Side chain replacements in a minibinder for SepF

A lone tryptophan sits on a strand at the binding site of SepF, a cell division protein, here from the DPANN group of archaea. All structures and outcomes below come from computation, and none has been checked by experiment.

Target sequence: MGIFGKVKKGSKEIDIEEYLDTLGLDADDMLEEHADMWVKPMTLEDISDVEAVNNEVKKGNMVILNIQPLYKKNTIKLRQAVSEIKGMVHEINGDIARVTEYKVLVTPARVKVVKE

Starting binder, 66 residues: SKDFKLSAVQIAVAMILIYLYLNSNSGKITKKDIKKILGKFEKYVPEDEREETVEDLHELFELFLS

The binder has a short strand and three helices. Its strand pairs with target Met37 and Val39, on either side of that tryptophan, Trp38. Replacements always name binder residues, and each mutant is built on and compared with the current lead, initially the starting binder.

In which direction does Phe4Tyr/Asn23Pro push binding? Prediction: downward. On the strand, Tyr4 keeps the backbone hydrogen bond to target Val39. In the first helix, Pro23 loses asparagine's hydrogen bond to the target Glu116 backbone and only grazes target Lys12. Proline lacks an amide hydrogen and may also strain the helix.

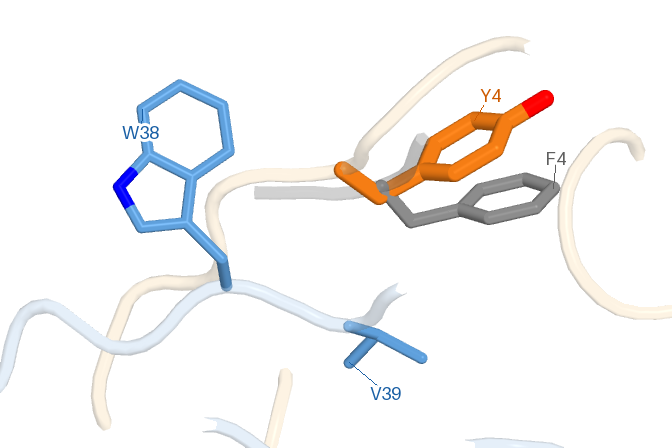
Phe4Tyr beside target Trp38 and Val39, with the old side chain gray, the new one orange and target residues blue. Each close-up shows one of several predicted models, with close polar atoms joined by dashes; the text counts only contacts that most of the models share.

Would Phe4Gln/Leu20Tyr hurt how the binder sticks? Prediction: yes, badly. Phe4 pairs with target Val39, and Leu20, in the first helix, rests against target Lys9. The mutant cannot be placed reliably, so there are no new contacts to explain the loss.

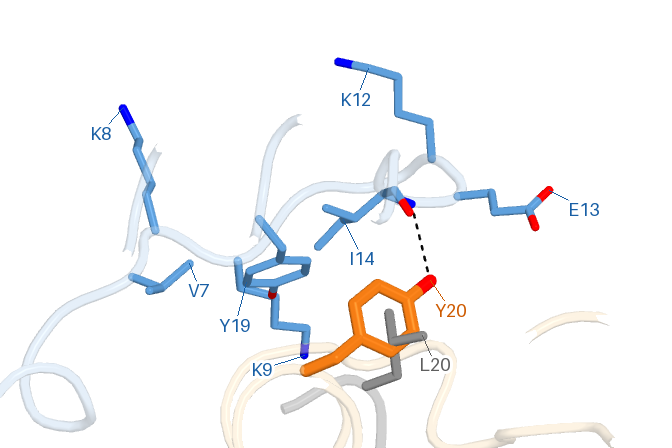
Leu20Tyr near target Val7, Lys9, Ile14 and Tyr19.

Is the interaction likely to be reinforced by Ile18Trp/Lys36Tyr? Prediction: no, likely undermined. In the first helix, Ile18 hardly reaches target Leu105, whereas Trp18 meets target Val99. In the second, Tyr36 lies against target Val7 but gives up lysine's hydrogen bond to the target Lys8 backbone. The added packing may not repay that loss.

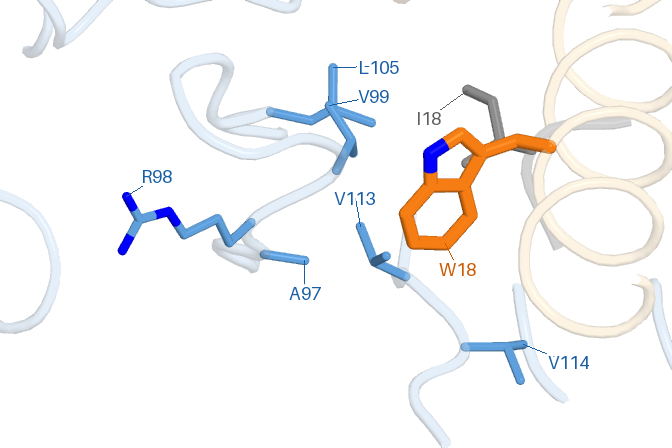
Ile18Trp near target Val99, Leu105 and Val113.

Is it true that Phe4Leu/Leu6Tyr leaves binding unaffected? Prediction: no, binding drops. Both strand positions keep their backbone bonds, but the binder shifts, and its Ala8 and Val9 leave target Met30. The larger, more polar tyrosine may fit poorly against target Val39.

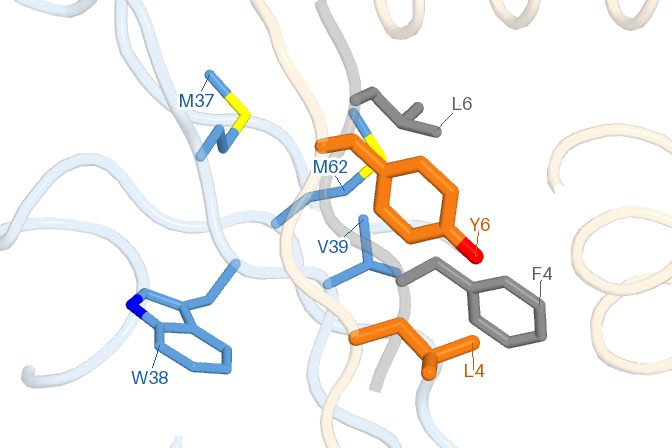
Phe4Leu/Leu6Tyr beside target Met37, Trp38, Val39 and Met62.

Does Phe4Val/Leu63Val impair binding? Prediction: yes, it is impaired. Strand pairing survives, but the binder moves. In the third helix, Leu63 covers target Pro41 and Ile64 and its backbone bonds to target Lys103; Val63 merely brushes that lysine. Valine is probably too short to span this patch.

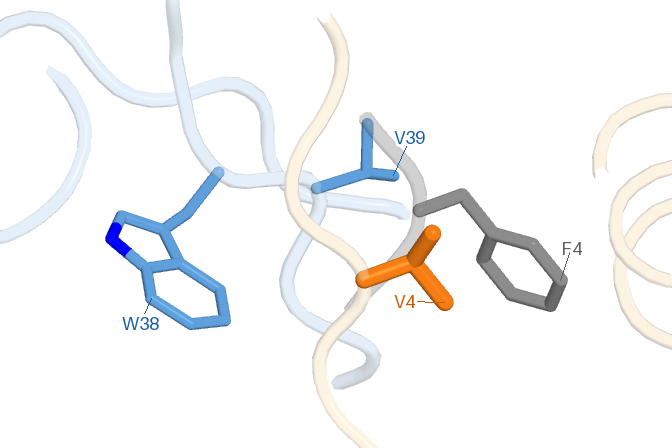
Phe4Val beside target Trp38 and Val39.

Does Leu6Val/Leu60Ala represent an improvement in binding? Prediction: no, a severe regression. Both leucines press on target Val39, from the strand and the third helix. No dependable complex emerges, perhaps because shortening both leaves a hydrophobic hollow.

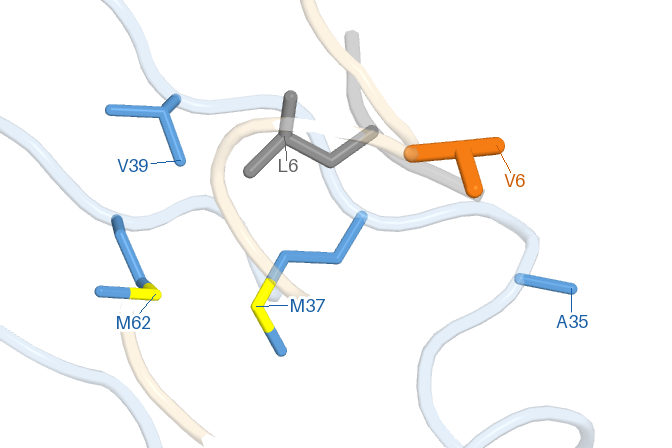
Leu6Val near target Met37, Val39 and Met62.

Which way does Ser7Asn/Ser24Phe move binding? Prediction: upward. Loop position 7 stays at the fringe, near target Asp36. In the first helix, Ser24 makes little contact, whereas Phe24 nestles among target Val7, Lys9, Ile14, Ile16 and Tyr19. The binder resettles, bringing its own Ile16 against target Leu25 and Met30. Burying the ring is the likeliest benefit, although it is not tested alone. This mutant becomes the current lead.

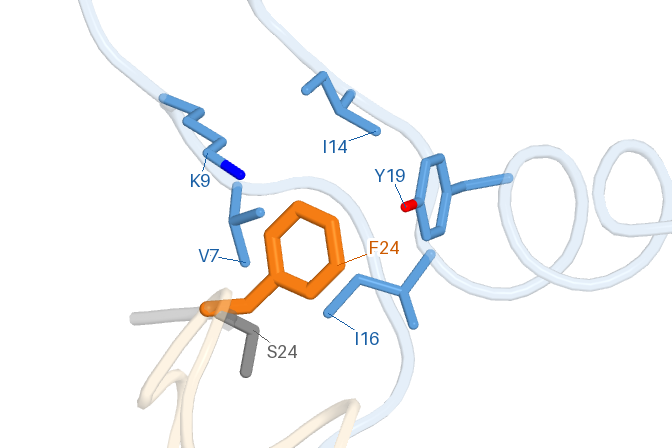
Ser24Phe among target Val7, Lys9, Ile14, Ile16 and Tyr19, with the earlier binder overlaid on the mutant's pose.

Would Asp3Glu/Ile11Leu hurt the binder's hold? Prediction: no, likely no real effect. Glu3, in the opening loop, still lies against target Trp38 and Lys40, and Leu11, in the first helix, against target Met37. Both replacements conserve their chemistry, and a new salt bridge from binder Lys5 to target Asp36 brings no net gain. The current lead stays.

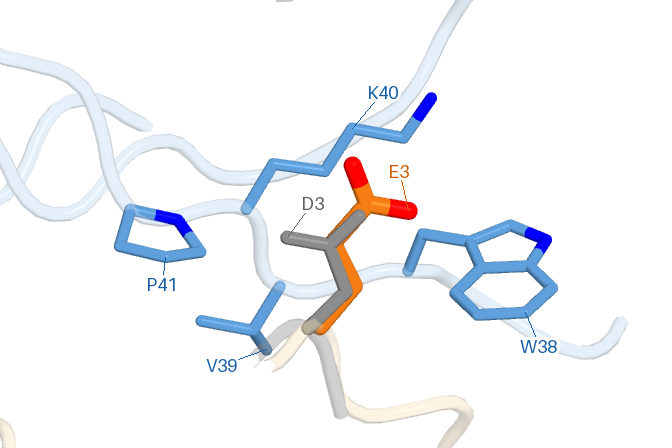
Asp3Glu beside target Trp38 and Lys40.

Is the interaction likely to be strengthened by Met15Arg/Leu20Ile? Prediction: no, greatly weakened. In the first helix, Arg15 keeps methionine's contact with target Val111 and adds target Met30 and a hydrogen bond to the target Lys112 backbone. However, Ile20 trades target Ile3, Phe4, Ile16 and Leu20 for Ile14 and Tyr19, and the shifted binder loses some Phe24 packing. A charge among hydrophobic groups, or isoleucine's branching near the backbone, could be responsible.

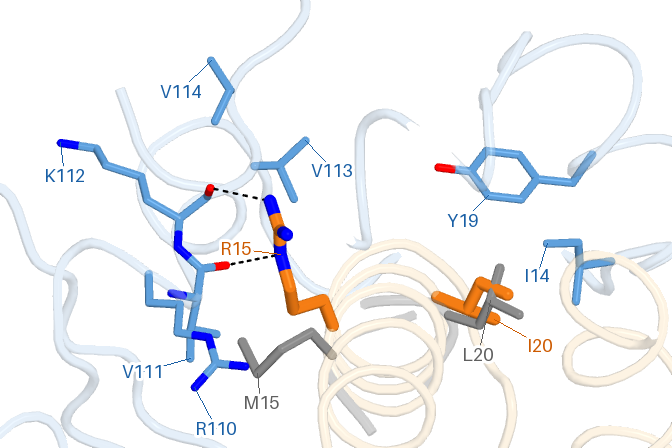
Met15Arg/Leu20Ile near target Ile14, Tyr19, Val111 and Lys112.

Would binding be unaffected by Lys36Arg/Phe64Ile? Prediction: no, it rises. Arg36 keeps lysine's salt bridge to target Glu17 and its contact with target Phe4. In the third helix, the new isoleucine still meets target Ile64 but exchanges target Leu105 for Val99. A compact side chain may suit this surface, though such similar contacts leave the gain unclear. Both replacements enter the current lead.

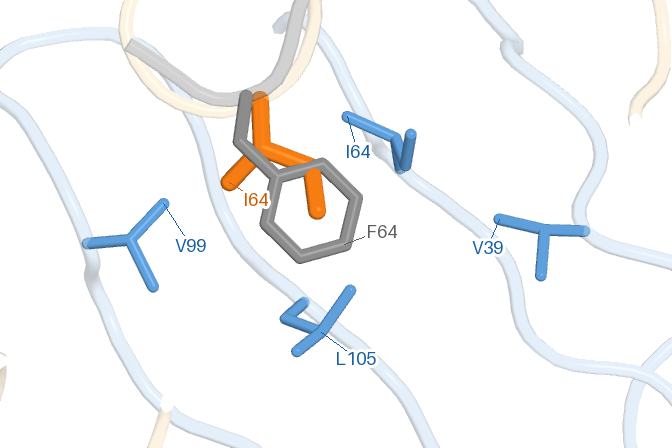
Phe64Ile near target Val39, Ile64, Val99 and Leu105.

Does Lys5Asp/Leu20Ile impair binding? Prediction: yes, severely, with no trustworthy pose. On the strand, Lys5 lies against target Asp36 and Trp38, so an aspartate could face charge repulsion. Binder Leu20 sits among target Ile3, Ile16 and Tyr19. Both mutants carrying Ile20 fare very poorly, which casts suspicion on it without isolating it.

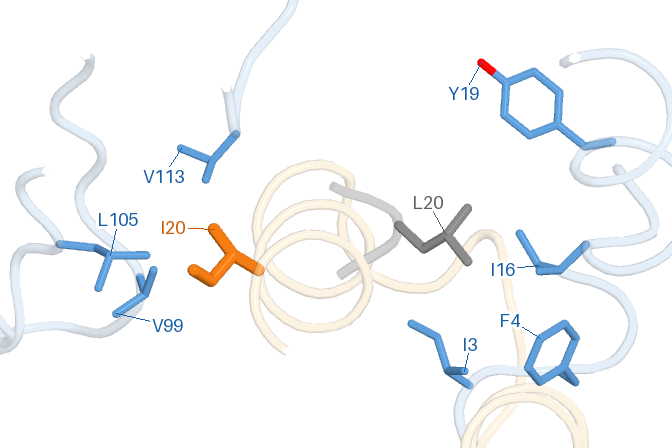
Leu20Ile near target Ile3, Phe4, Ile16 and Tyr19, with the mutant overlaid on the earlier design's pose.

Is Leu6Met/Tyr19Arg an improvement in binding? Prediction: yes. Met6 preserves the backbone bond to target Met37 and the packing on target Val39. In the first helix, binder Tyr19 bonds to target Tyr19, whereas Arg19 reaches the backbone of target Lys112 and Val113. Arginine's length and hydrogen bond donors plausibly suit those carbonyls. Binder Ala8 also gains a backbone bond to target Asp36. This mutant is now the current lead.

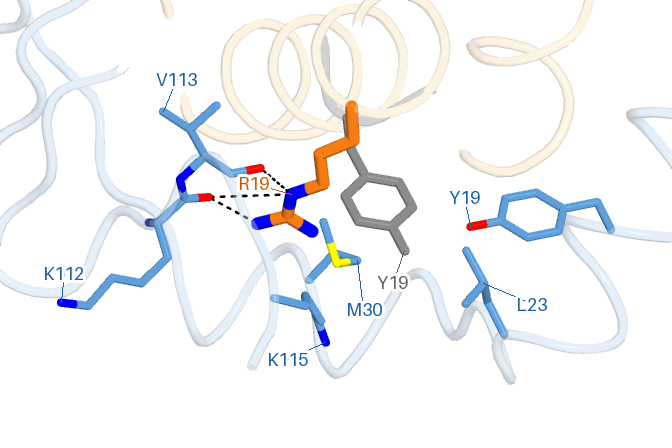
Tyr19Arg near target Tyr19, Lys112 and Val113.

In which direction does Asp3Tyr/Leu63Met push binding? Prediction: downward. Both keep their predecessors' contacts, Tyr3 adding target Pro41 and Met63 adding target Ile64. Elsewhere, binder Ala8 leaves target Ala35 and binder Tyr21 leaves target Val99. Removing the negative charge near target Lys40 may also matter.

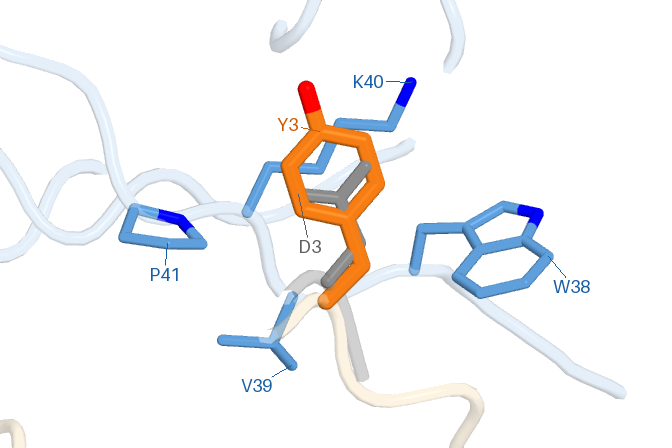
Asp3Tyr beside target Trp38, Lys40 and Pro41.

Would Lys40Trp/Tyr44Ile hurt how the binder sticks? Prediction: yes, greatly. In the second helix, Trp40 packs against target Ile16, Leu20 and Met30 but forfeits lysine's salt bridge to target Glu17. Ile44 meets target Ala27, losing tyrosine's hydrogen bond to target Asp28 and its contact with target Leu31. The binder shifts, suggesting that these polar links help position it.

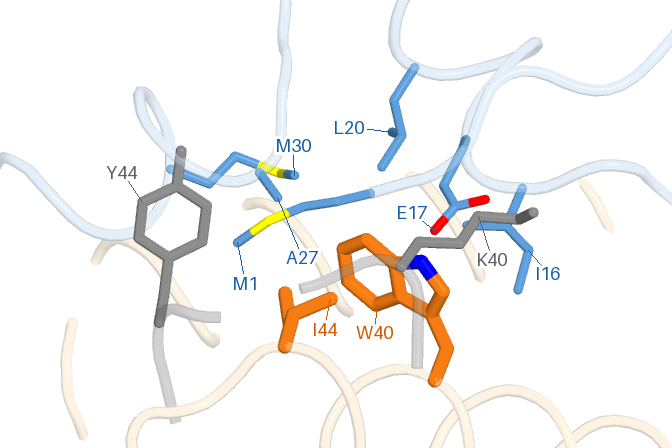
Lys40Trp/Tyr44Ile near target Ile16, Glu17, Leu20, Ala27 and Met30, with the earlier binder overlaid on the mutant's pose.

Is the interaction likely to be reinforced by Met6Leu/Ala8Ser? Prediction: no, likely undermined. Leu6 makes the same strand contacts as methionine. Early in the first helix, Ser8 meets target Leu31 but loses alanine's contact with target Ala35 and backbone bond to target Asp36. Binder Arg19 also loses its bond to target Val113, so a small change may be felt along the helix.

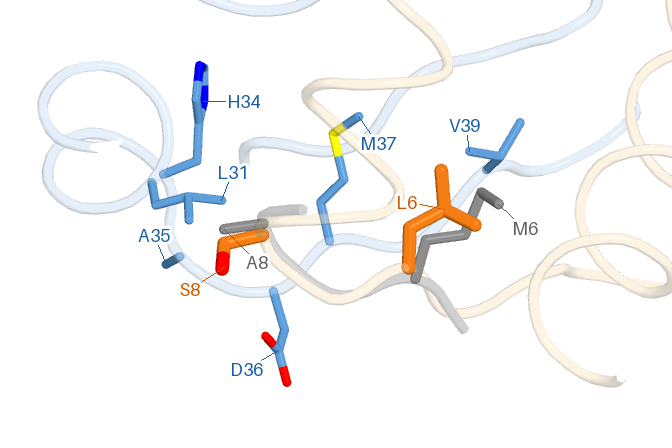
Met6Leu/Ala8Ser near target Leu31, Ala35, Asp36, Met37 and Val39.

Is it true that Asp3Leu/Arg19Met leaves binding unaffected? Prediction: no, it drops. Leu3 still lies against target Trp38 and Lys40, now without a charge. Met19 finds target Leu23 and Val114 but cannot reproduce arginine's hydrogen bonds to the target backbone, which supports their value without proving it.

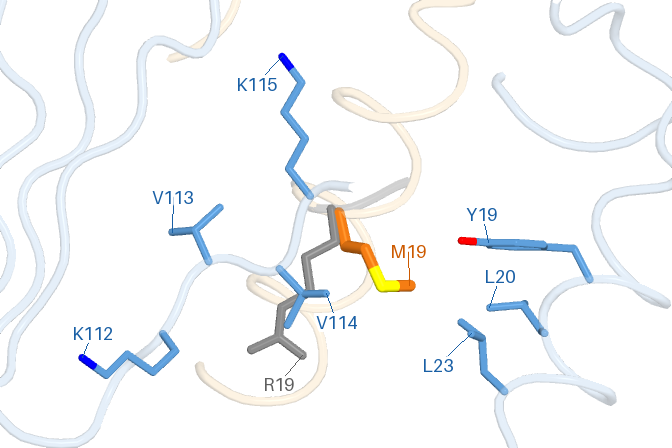
Arg19Met near target Leu23, Lys112, Val113 and Val114.

Does Asn7Ser/Tyr44Phe impair binding? Prediction: yes, sharply, and the complex cannot be modelled with confidence. Asn7 scarcely contacts target Asp36, and the starting binder docks with serine there. Suspicion therefore falls mainly on losing the Tyr44 hydroxyl, which bonds to target Asp28.

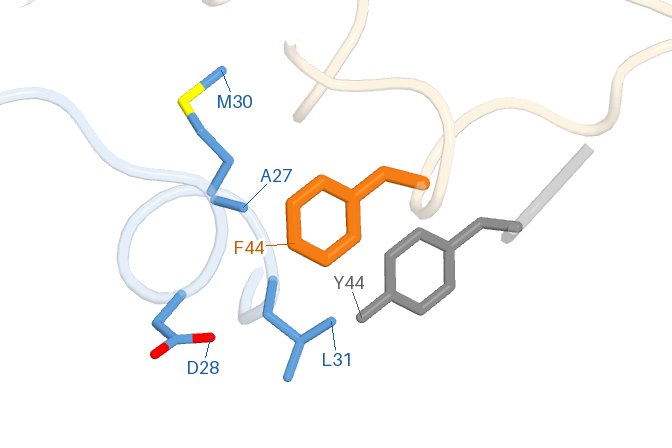
Tyr44Phe near target Ala27, Asp28, Met30 and Leu31.

Does Asp3Val/Ile11Val improve binding? Prediction: no, it is a regression. Val3 keeps target Trp38 and Lys40 as neighbors but again removes the charge. Val11 retains target His34 and Met37 yet falls short of target Met62, which isoleucine reaches. Either change could account for the decline.

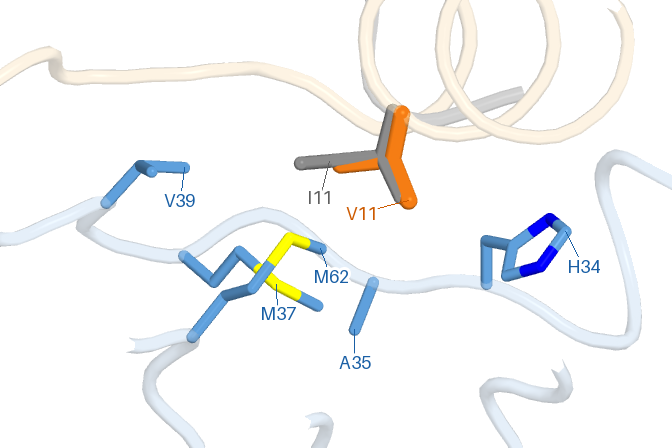
Ile11Val near target His34, Met37 and Met62.

The best design overall carries Leu6Met/Ser7Asn/Tyr19Arg/Ser24Phe/Lys36Arg/Phe64Ile. It has a confidently modelled interface and is predicted to bind far better than the starting binder.

Final sequence: SKDFKMNAVQIAVAMILIRLYLNFNSGKITKKDIKRILGKFEKYVPEDEREETVEDLHELFELILS

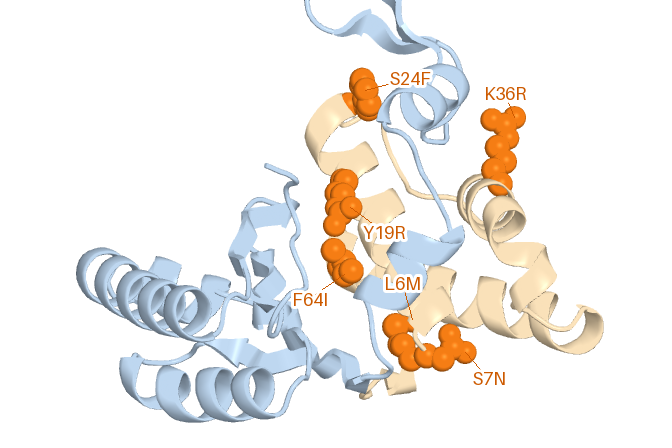
The final complex, with the target pale blue, the binder pale orange and side chains that differ from the start as orange spheres.

Because replacements come in pairs, preferences at single positions remain inferences. The predictions favor a binder strand paired with target Met37 and Val39, with Phe4 retained and methionine or leucine at position 6. They favor hydrophobic binder side chains of matching shape: Ala8 against target Ala35, isoleucine or leucine at 11 against target Met37, Met15 against target Val111, and Leu20 and Phe24 around target Ile16 and Tyr19. In the third helix, Leu60, Leu63 and Ile64 cover target Val39, Pro41, Ile64 and Val99.

Around this packing, the predictions favor polar partners on the binder: an acid at 3 near target Lys40, Arg19 for the backbone of target Lys112 and Val113, Lys40 for target Glu17, and Tyr44 for target Asp28. They disfavor trading those polar groups for hydrophobic ones, shortening the leucines at 6, 60 and 63, and introducing aspartate at 5, arginine at 15, isoleucine at 20 or proline at 23.